Interviewer: The target is the sulfurtransferase TusB from an unclassified gammaproteobacterium, possibly one domain of it: MILHTINKPEKLLSCTELIEDSDLVLLMEDGVYLANDPIPGVVHALSTDVLARGFKILEKQKTKLIDYKEFVGLTCRADKICAWF
The starting binder is a nanobody, numbered sequentially along the chain shown: DVQLVESGGGLVQPGGSLRLSCAASESLFEYYSMAWYRQGPGEQRELVAVIPAPGRPAYADSVKGRFTISRDNAKNMVYLLMSNLRPEDTAVYYCNRYRGEPWGQGTQVTVSS

The predicted pose of the binder on its target:
């Protein structure tokens, strides 16, 4: 199980082919602009980055807002971390 | 509740240009990444370009430097400017949300001398 961190929305094409359904995804920095898109895996967004940008995550989206504590928890669960910045 | 209408296709010579348009009926259009896809004869539909809601577009390697995706959120429009067209660009072109459904009818682009 891989934790994919996505820091930029333009990495969408590069990363989606490599994300498995069981993988964890964290949208952070400008990557939070992808929060309403159907990205593979179990998708999270860093709440401070969403708030800082005033971005709206639509109610029907599965993307879960998390804080830094929960982010640390994701890193502990994953076997590897793949960063897309 | 989402309708997509592609237009602007046609027959063009190699090296030519076309501008495709897509009208989307999506009321929350500005919150989604939008994309152009294409499907050549006997091929699977492939992603050509994506434009995130905010942020820079990204392109498939086969079209980088030749195609430009853009959007007009006020009009719910997505565009694909295609330049320096090649015969291998011949396909039906579709617009959609990134990984979205359902699909429109598409617009045929044929590059042939």
């Amino acid at each position: 199980m891989i934790l994919h961190t996505i820091n930029k929305p333009e990495k969408l094409l590069s990363c989606t082919e490599l994300i498995e359904d069981s993988d964890l995804v964290l949208l952070m920095e400008d990557g939070v602009y992808l929060a309403n898109d159907p990205i593979p895996g179990v998708v999270h967004a860093l709440s401070t980055d969403v708030l800082a940008r005033g971005f709206k995550i639509l109610e029907k989206q599965k993307t879960k807002l998390i804080d830094y504590k929960e982010f640390v928890g994701l890193t502990c669960r994953a076997d590897k971390i793949c960063a897309w910045f | 509740d989402v309708q997509l209408v592609e237009s602007g296709g046609g027959l063009v010579q190699p090296g030519g240009s076309l501008r495709l348009s897509c009208a989307a009926s999506e009321s929350l259009f500005e919150y989604y990444s939008m994309a152009w896809y294409r499907q050549g004869p006997g091929e699977q539909r492939e992603l050509v370009a994506v434009i995130p809601a905010p942020g820079r577009p990204a392109y498939a390697d086969s079209v980088k430097g030749r195609f430009t995706i853009s959007r007009d959120n006020a009009k719910n429009m997505v565009y694909l400017l295609m330049s320096n067209l090649r015969p291998e660009d011949t396909a039906v072109y579709y617009c959609n949300r990134y990984r979205g459904e359902p699909w429109g009818q598409g617009t045929q682009v044929t590059v042939s001398s």

Designer: Every structure and every binding effect discussed here is computed; plausible as they may be, none has been measured.

Interviewer: The first design makes one edit, R to G at position 56, in CDR2. R56 packs against the target's E10. Does the binder become less sticky toward the target?

Designer: No, it is predicted to be about equally sticky, so the starting design stays the incumbent. G56 only grazes E10. Losing an attraction between opposite charges might be expected to hurt, so R56 probably contributes little overall.

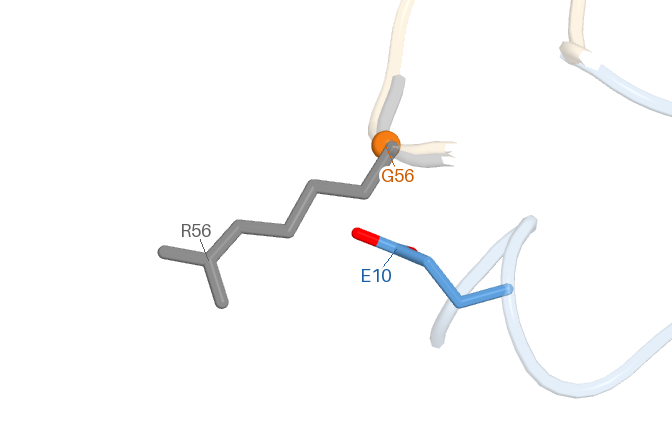
R to G at position 56, with the old side chain gray, the new one orange and the target's E10 blue. In every panel, a dashed line is a polar contact in that particular model; the discussion ignores those that don't recur across predictions.

Interviewer: The next design combines S to E at position 33 in CDR1, Y to Q at 59 in CDR2, and R to N at 97 and Y to R at 98, both in CDR3. S33 hydrogen-bonds to the target's D37 through both backbone and side chain. Y59 just brushes L13, R97 sits near the like-charged K60, and Y98 packs on L12 and T16, with a hydrogen bond to T16. How does it compare with the incumbent in affinity?

Designer: It is predicted to fall far short, and the incumbent stands. The model finds no dependable placement for the binder, so there are no new contacts to read. E33 would put a negative charge near D37, a plausible problem, but four edits came together and none can be singled out.

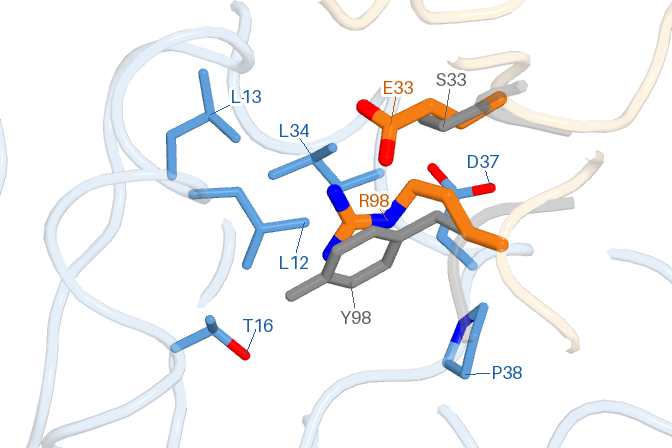
S to E at position 33 and Y to R at position 98, near the target's L12, L13, T16, L34, D37 and P38.

Interviewer: Now two neighbours in CDR1: Y to F at position 31 and Y to R at position 32. Y31 packs on the target's K56 and L58. Y32 packs on N36 and L58 and hydrogen-bonds to K60. If these were the only differences from the incumbent, would binding remain the same?

Designer: Yes, roughly the same by prediction, and the incumbent is kept. F31 packs on F55 and K56, and its backbone hydrogen-bonds to N36. R32 makes only light contact with N36, D37, L58 and Q61. Elsewhere, Y98 loses its hydrogen bond to T16 and R99 its packing on P40. Perhaps the gains at 31 offset the losses.

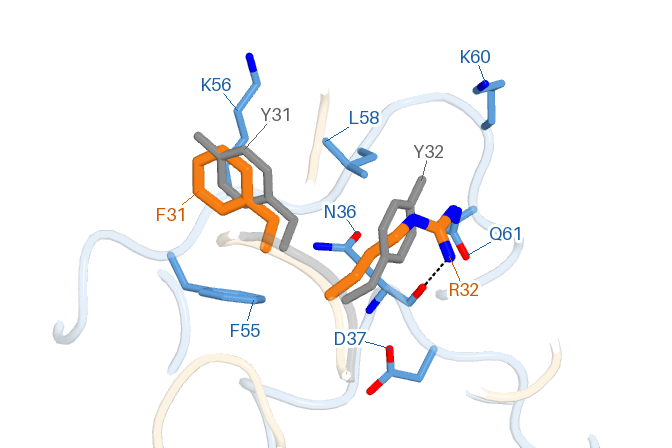
Y to F at position 31 and Y to R at position 32, near the target's N36, D37, F55, K56, L58, K60 and Q61.

Interviewer: Still in CDR1, L to I at position 28. L28 packs on the target's L58. Is this design worth pursuing for binding?

Designer: Not for binding; the predicted effect is about nil, and the incumbent remains. I28 touches L58 more lightly. Both side chains are greasy and similar in size, which probably explains the small difference.

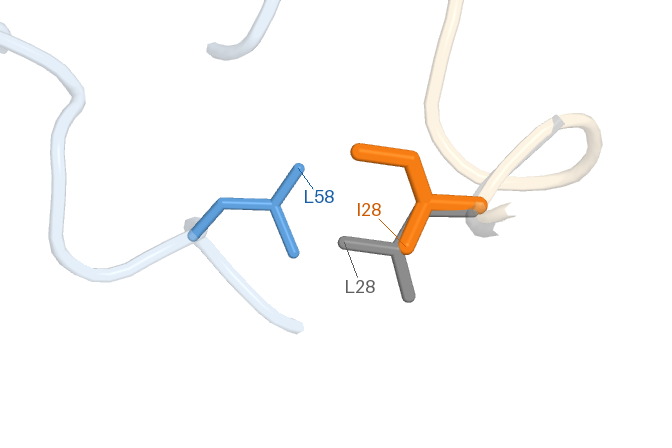
L to I at position 28, beside the target's L58.

Interviewer: Next, S to D at position 33, alone. S33 has its two kinds of hydrogen bond to the target's D37, one from the backbone and one from the side chain. A gain or a loss?

Designer: Seemingly a large loss, on the predictions, so S33 stays in the incumbent. The modelled complex no longer settles into a trustworthy arrangement. The likely reason is that D33 sets a negative charge against the negative D37, in a spot where small, neutral serine fits.

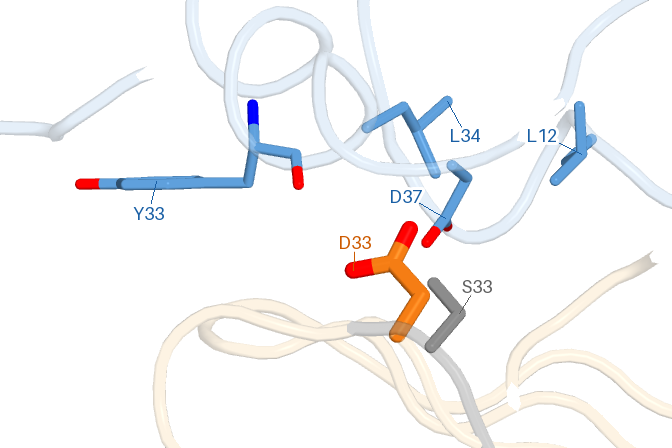
S to D at position 33, near the target's L12, Y33, L34 and D37.

Interviewer: Another group: S to N at position 33, G to M at 55, R to S at 56 and R to Y at 99. S33 bonds to D37 as before, G55 skims P9, and R56 packs on E10. In CDR3, R99 packs on P38 and P40, its side chain hydrogen-bonding to the backbone of P38. What happens to affinity for the target?

Designer: It is predicted to fall steeply, and the incumbent holds. Again no reliable pose emerges. N33 is neutral but larger than serine, and M55 is far larger than glycine, so crowding is possible. The predictions don't separate the four edits.

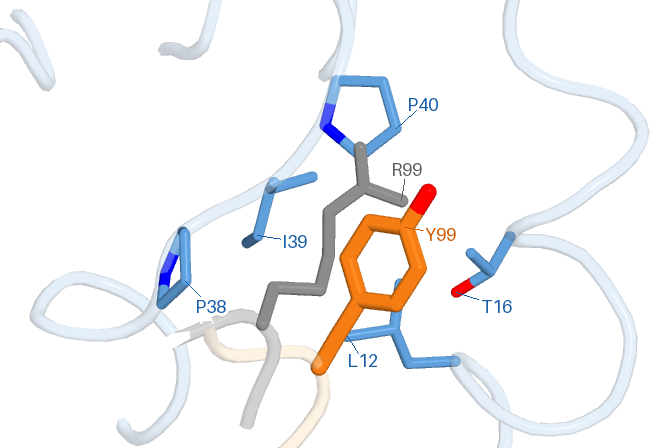
R to Y at position 99, near the target's L12, T16, P38, I39 and P40.

Interviewer: This design has Y to I at position 31, P to S at 54, G to A at 55 and Y to R at 98. Y31 packs on the target's K56 and L58, P54 on Y33 and F55, and Y98 on L12 and T16, with its bond to T16. G55 just reaches P9. Does the binder become stickier?

Designer: No, much less sticky by prediction, and the incumbent is unchanged. The model cannot place this binder with confidence. Two aromatic side chains disappear at once, which may matter, but the blame can't be divided among the four edits here.

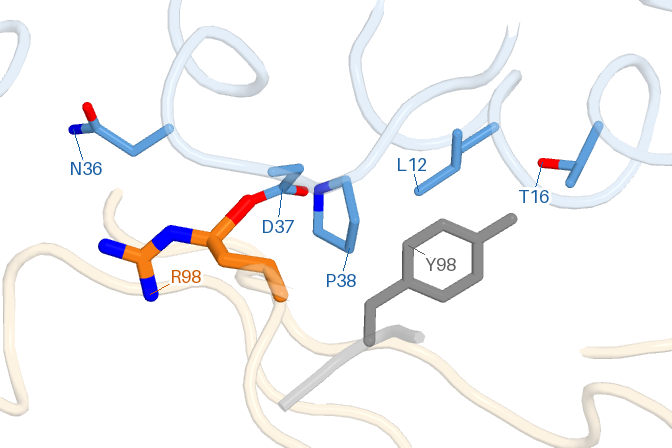
Y to R at position 98, near the target's L12, T16, N36, D37 and P38.

Interviewer: R to Q at position 97, in CDR3. R97 lies close to the target's K60, positive beside positive. How does the design compare with the incumbent?

Designer: The two are predicted to match closely, so the incumbent keeps R97. Q97 has no lasting contact with the target. Removing a like-charge clash might have helped, but the repulsion was probably weak.

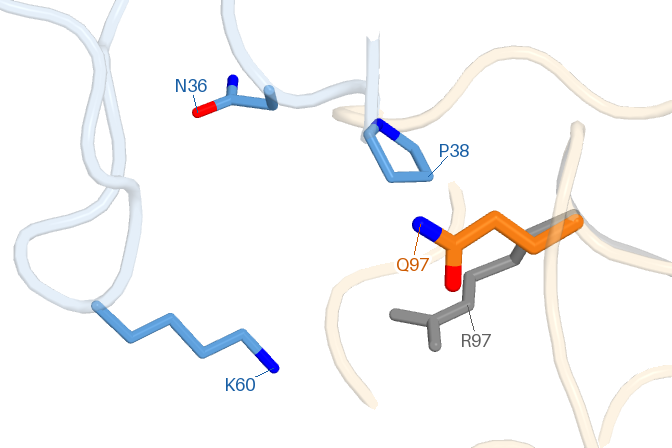
R to Q at position 97, near the target's N36, P38 and K60.

Interviewer: Two residues along, R to S at position 99. R99 packs on the target's P38 and P40, and its side chain hydrogen-bonds to P38's backbone. Would binding remain the same?

Designer: About the same, according to the predictions, and the incumbent stays. S99 still packs on P38. Y98 picks up packing on P38 too, but drops its hydrogen bond to T16. The retained contact with P38 may be enough to compensate for the shorter side chain.

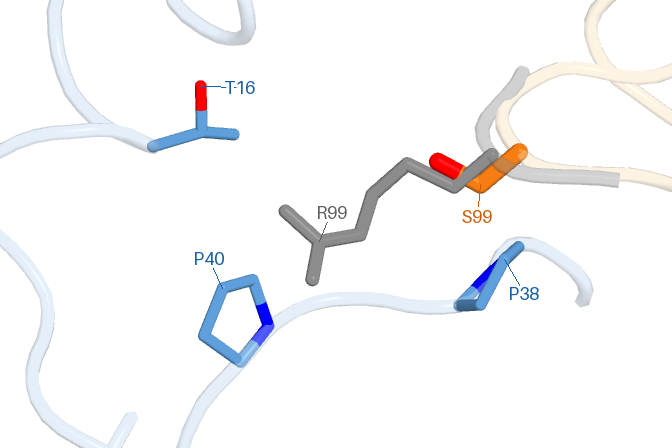
R to S at position 99, near the target's T16, P38 and P40.

Interviewer: The same position with the opposite charge: R to D at 99, replacing the residue that makes those contacts with P38 and P40. Is it worth pursuing for binding?

Designer: Not for binding; it is predicted to be roughly level, and the incumbent is retained. D99 packs on P38, and Y98 joins it there. Since a positive, a neutral and a negative side chain all rank alike, charge at 99 seems to matter little.

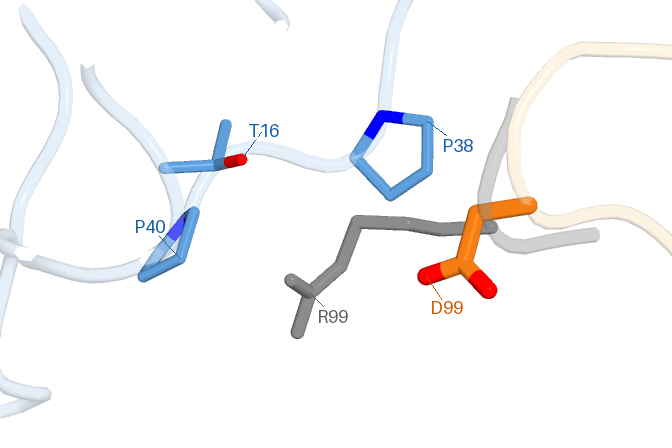
R to D at position 99, near the target's T16, P38 and P40.

Interviewer: Y to R at position 98, this time by itself. Y98 packs on the target's L12 and T16 and hydrogen-bonds to T16. A gain or a loss?

Designer: Seemingly a heavy loss, as modelled, and the incumbent keeps Y98. No believable docked arrangement survives. The likely reason is that a charged, flexible side chain replaces an aromatic one beside greasy L12. This edit alone could account for the failure of both groups that contained it.

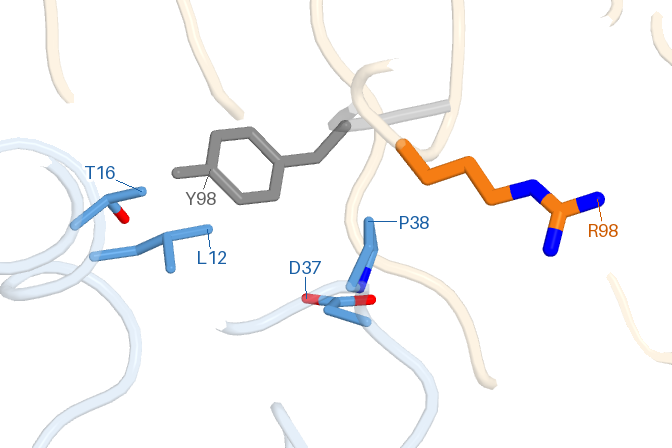
Y to R at position 98, near the target's L12, T16, D37 and P38.

Interviewer: Two edits together: R to G at position 56 and Y to W at position 98. R56 packs on the target's E10; Y98 has its contacts with L12 and T16. What happens to affinity?

Designer: It is predicted to rise, and this design becomes the incumbent, carrying G56 and W98. W98 packs on L12, T16, D37, P38 and I39, while G56 barely meets E10. Y31 gains packing on F55, and R99 loses P40. With R to G at 56 neutral when alone, the larger aromatic surface of W98 is the likelier source, though it was not tried by itself.

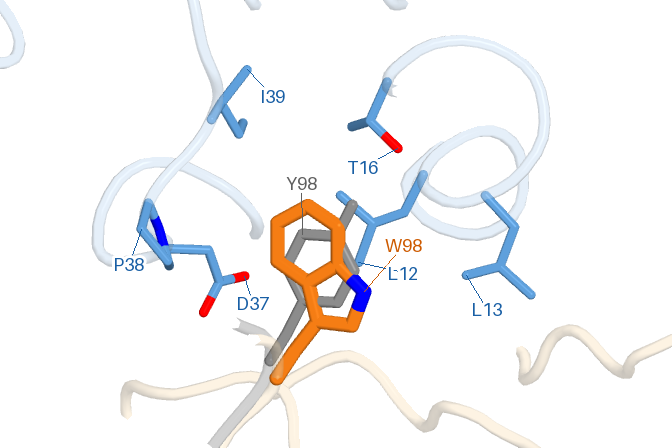
Y to W at position 98, near the target's L12, L13, T16, D37, P38 and I39.

Interviewer: On this new incumbent, S to D at position 33 comes up again. S33 still hydrogen-bonds to the target's D37 through backbone and side chain. Does the binder become less sticky?

Designer: Yes, far less sticky by prediction, so the incumbent keeps S33. Once more the computed pose can't be trusted. Negative charge facing D37 remains the likely trouble, and having W98 in place does not rescue it.

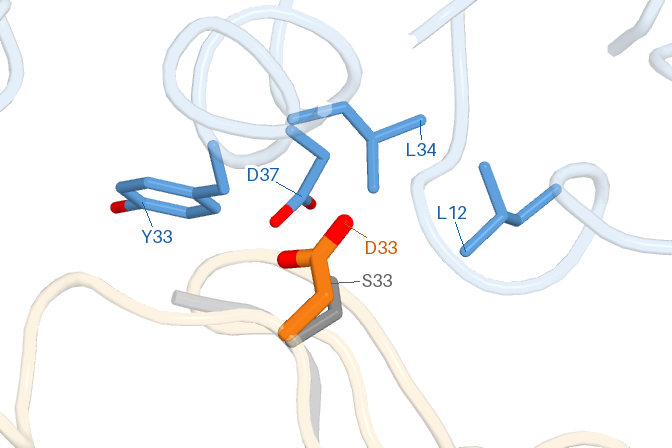
S to D at position 33, with the variant laid onto the earlier design's pose, near the target's L12, Y33, L34 and D37.

Interviewer: Four edits in CDR2: V to W at position 50, P to F at 52, P to V at 54 and P to Y at 57. V50 packs on the target's L12 and L13, P52 on P9, and P54 on Y33 and F55; P57 lightly touches E10. How does this compare with the incumbent?

Designer: It is predicted to fall short, and the incumbent stays. W50 adds L34 to its contacts, F52 adds E10, and V54 keeps both of its partners. Y57 finds no stable contact, and Y31 loses F55. Added bulk may crowd the loop, but the contacts don't clearly explain the loss.

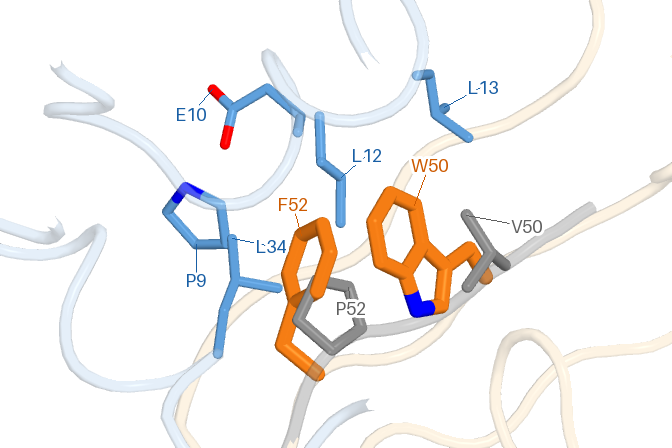
V to W at position 50 and P to F at position 52, near the target's P9, E10, L12, L13 and L34.

Interviewer: Another four: Y to F at position 32, P to G at 54, A to G at 58 and Y to I at 59. Y32 packs on the target's N36 and L58 and hydrogen-bonds to K60. P54 packs on Y33 and F55, A58 on L13, and Y59 barely meets L13. Would binding remain the same?

Designer: No, it is predicted to increase, and all four edits enter the incumbent. F32 keeps N36 and L58 without the bond to K60. G54, G58 and I59 make only faint contacts, R99 loses P38, and R97 no longer sits near K60. On contacts alone this looks like a step back, so the gain is unexplained and belongs to no single edit.

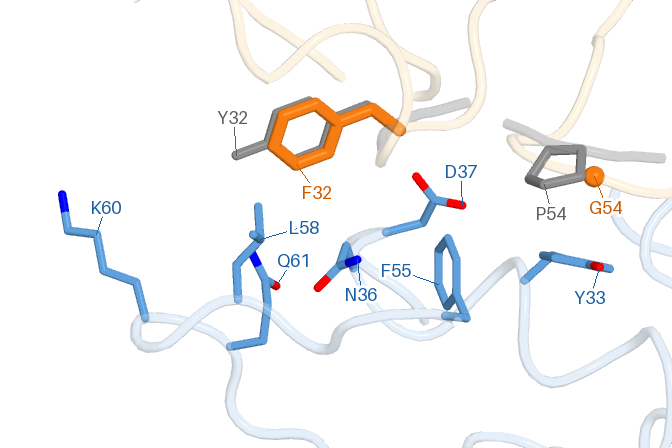
Y to F at position 32 and P to G at position 54, near the target's Y33, N36, D37, F55, L58, K60 and Q61.

Interviewer: G to A at position 58 puts alanine back. G58 only grazes the target's E10 and L13. Is it worth pursuing for binding?

Designer: Yes, it is predicted to bind better, and A58 returns to the incumbent. A58 packs on both E10 and L13, and R99 regains P38, though V50 loses L13. Alanine's small methyl group probably fills space that glycine leaves empty.

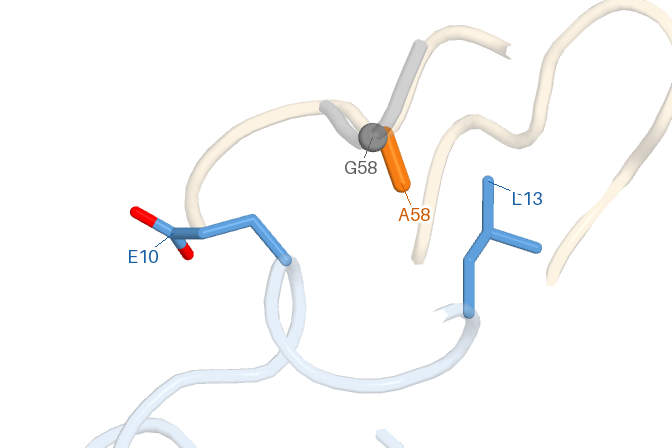
G to A at position 58, beside the target's E10 and L13.

Interviewer: Staying in CDR2, G to S at position 55. G55 lightly touches the target's P9 and Y33. A gain or a loss?

Designer: Seemingly a loss, by prediction, and the incumbent keeps G55. S55 packs on P9, but W98 loses P38 and I39. The local gain may cost more than it brings, if the larger residue shifts the binder slightly.

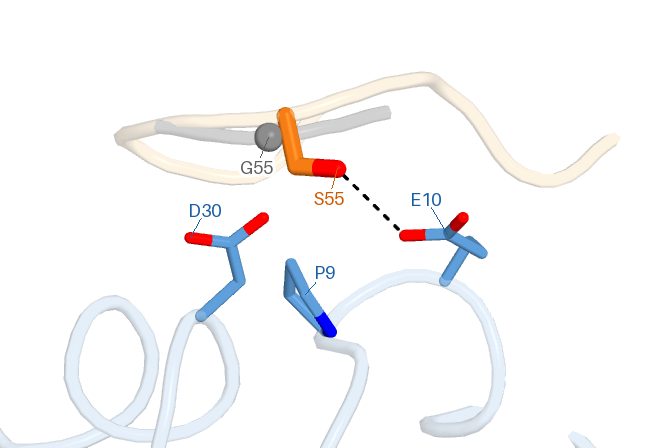
G to S at position 55, near the target's P9, E10 and D30.

Interviewer: Which design is the overall best?

Designer: The incumbent after the return to A58. It is predicted to bind far better than the start, with a confident modelled interface, and differs by F32, G54, G56, I59 and W98: DVQLVESGGGLVQPGGSLRLSCAASESLFEYFSMAWYRQGPGEQRELVAVIPAGGGPAIADSVKGRFTISRDNAKNMVYLLMSNLRPEDTAVYYCNRWRGEPWGQGTQVTVSS

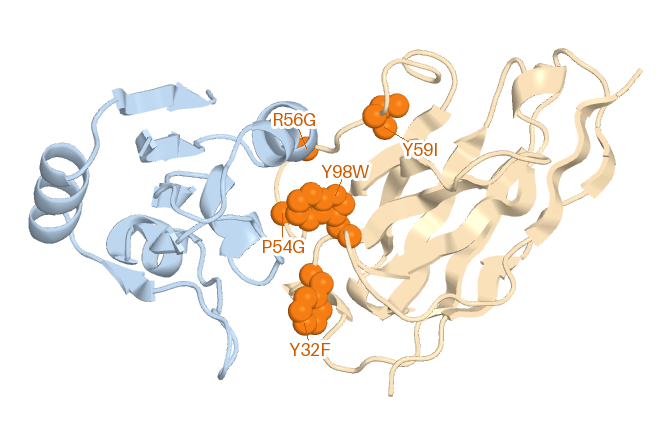
The whole final complex, target pale blue and binder pale orange, with the side chains that differ from the start as orange spheres.

Interviewer: What does this target want from a binder?

Designer: The predictions favor a broad aromatic side chain at 98, against L12, T16, D37, P38 and I39. Tyrosine serves and tryptophan probably serves better, while arginine fails even alone. At 33 they favor serine, bonded to D37. Aspartate fails there on two backgrounds; glutamate and asparagine fail only within groups, so their own effects are less certain.

Around these, greasy contacts suit the surface: L28 on L58, L47 on L13, V50 on L12 and P52 on P9 and L34. Isoleucine is predicted to do as well at 28, and L47 was never varied. Y31 and F32 cover the stretch from N36 to L58, though F32 arrived with other edits. At 58, alanine beats glycine in the predictions. At 55, glycine looks safer than serine, and heavier substitutions across CDR2 lowered predicted binding as a group.

Positions 56, 97 and 99 look forgiving, since single edits there changed little. What to avoid is negative charge facing D37, positive charge in place of the aromatic at 98, and the assumption that an extra local contact always brings a better predicted affinity.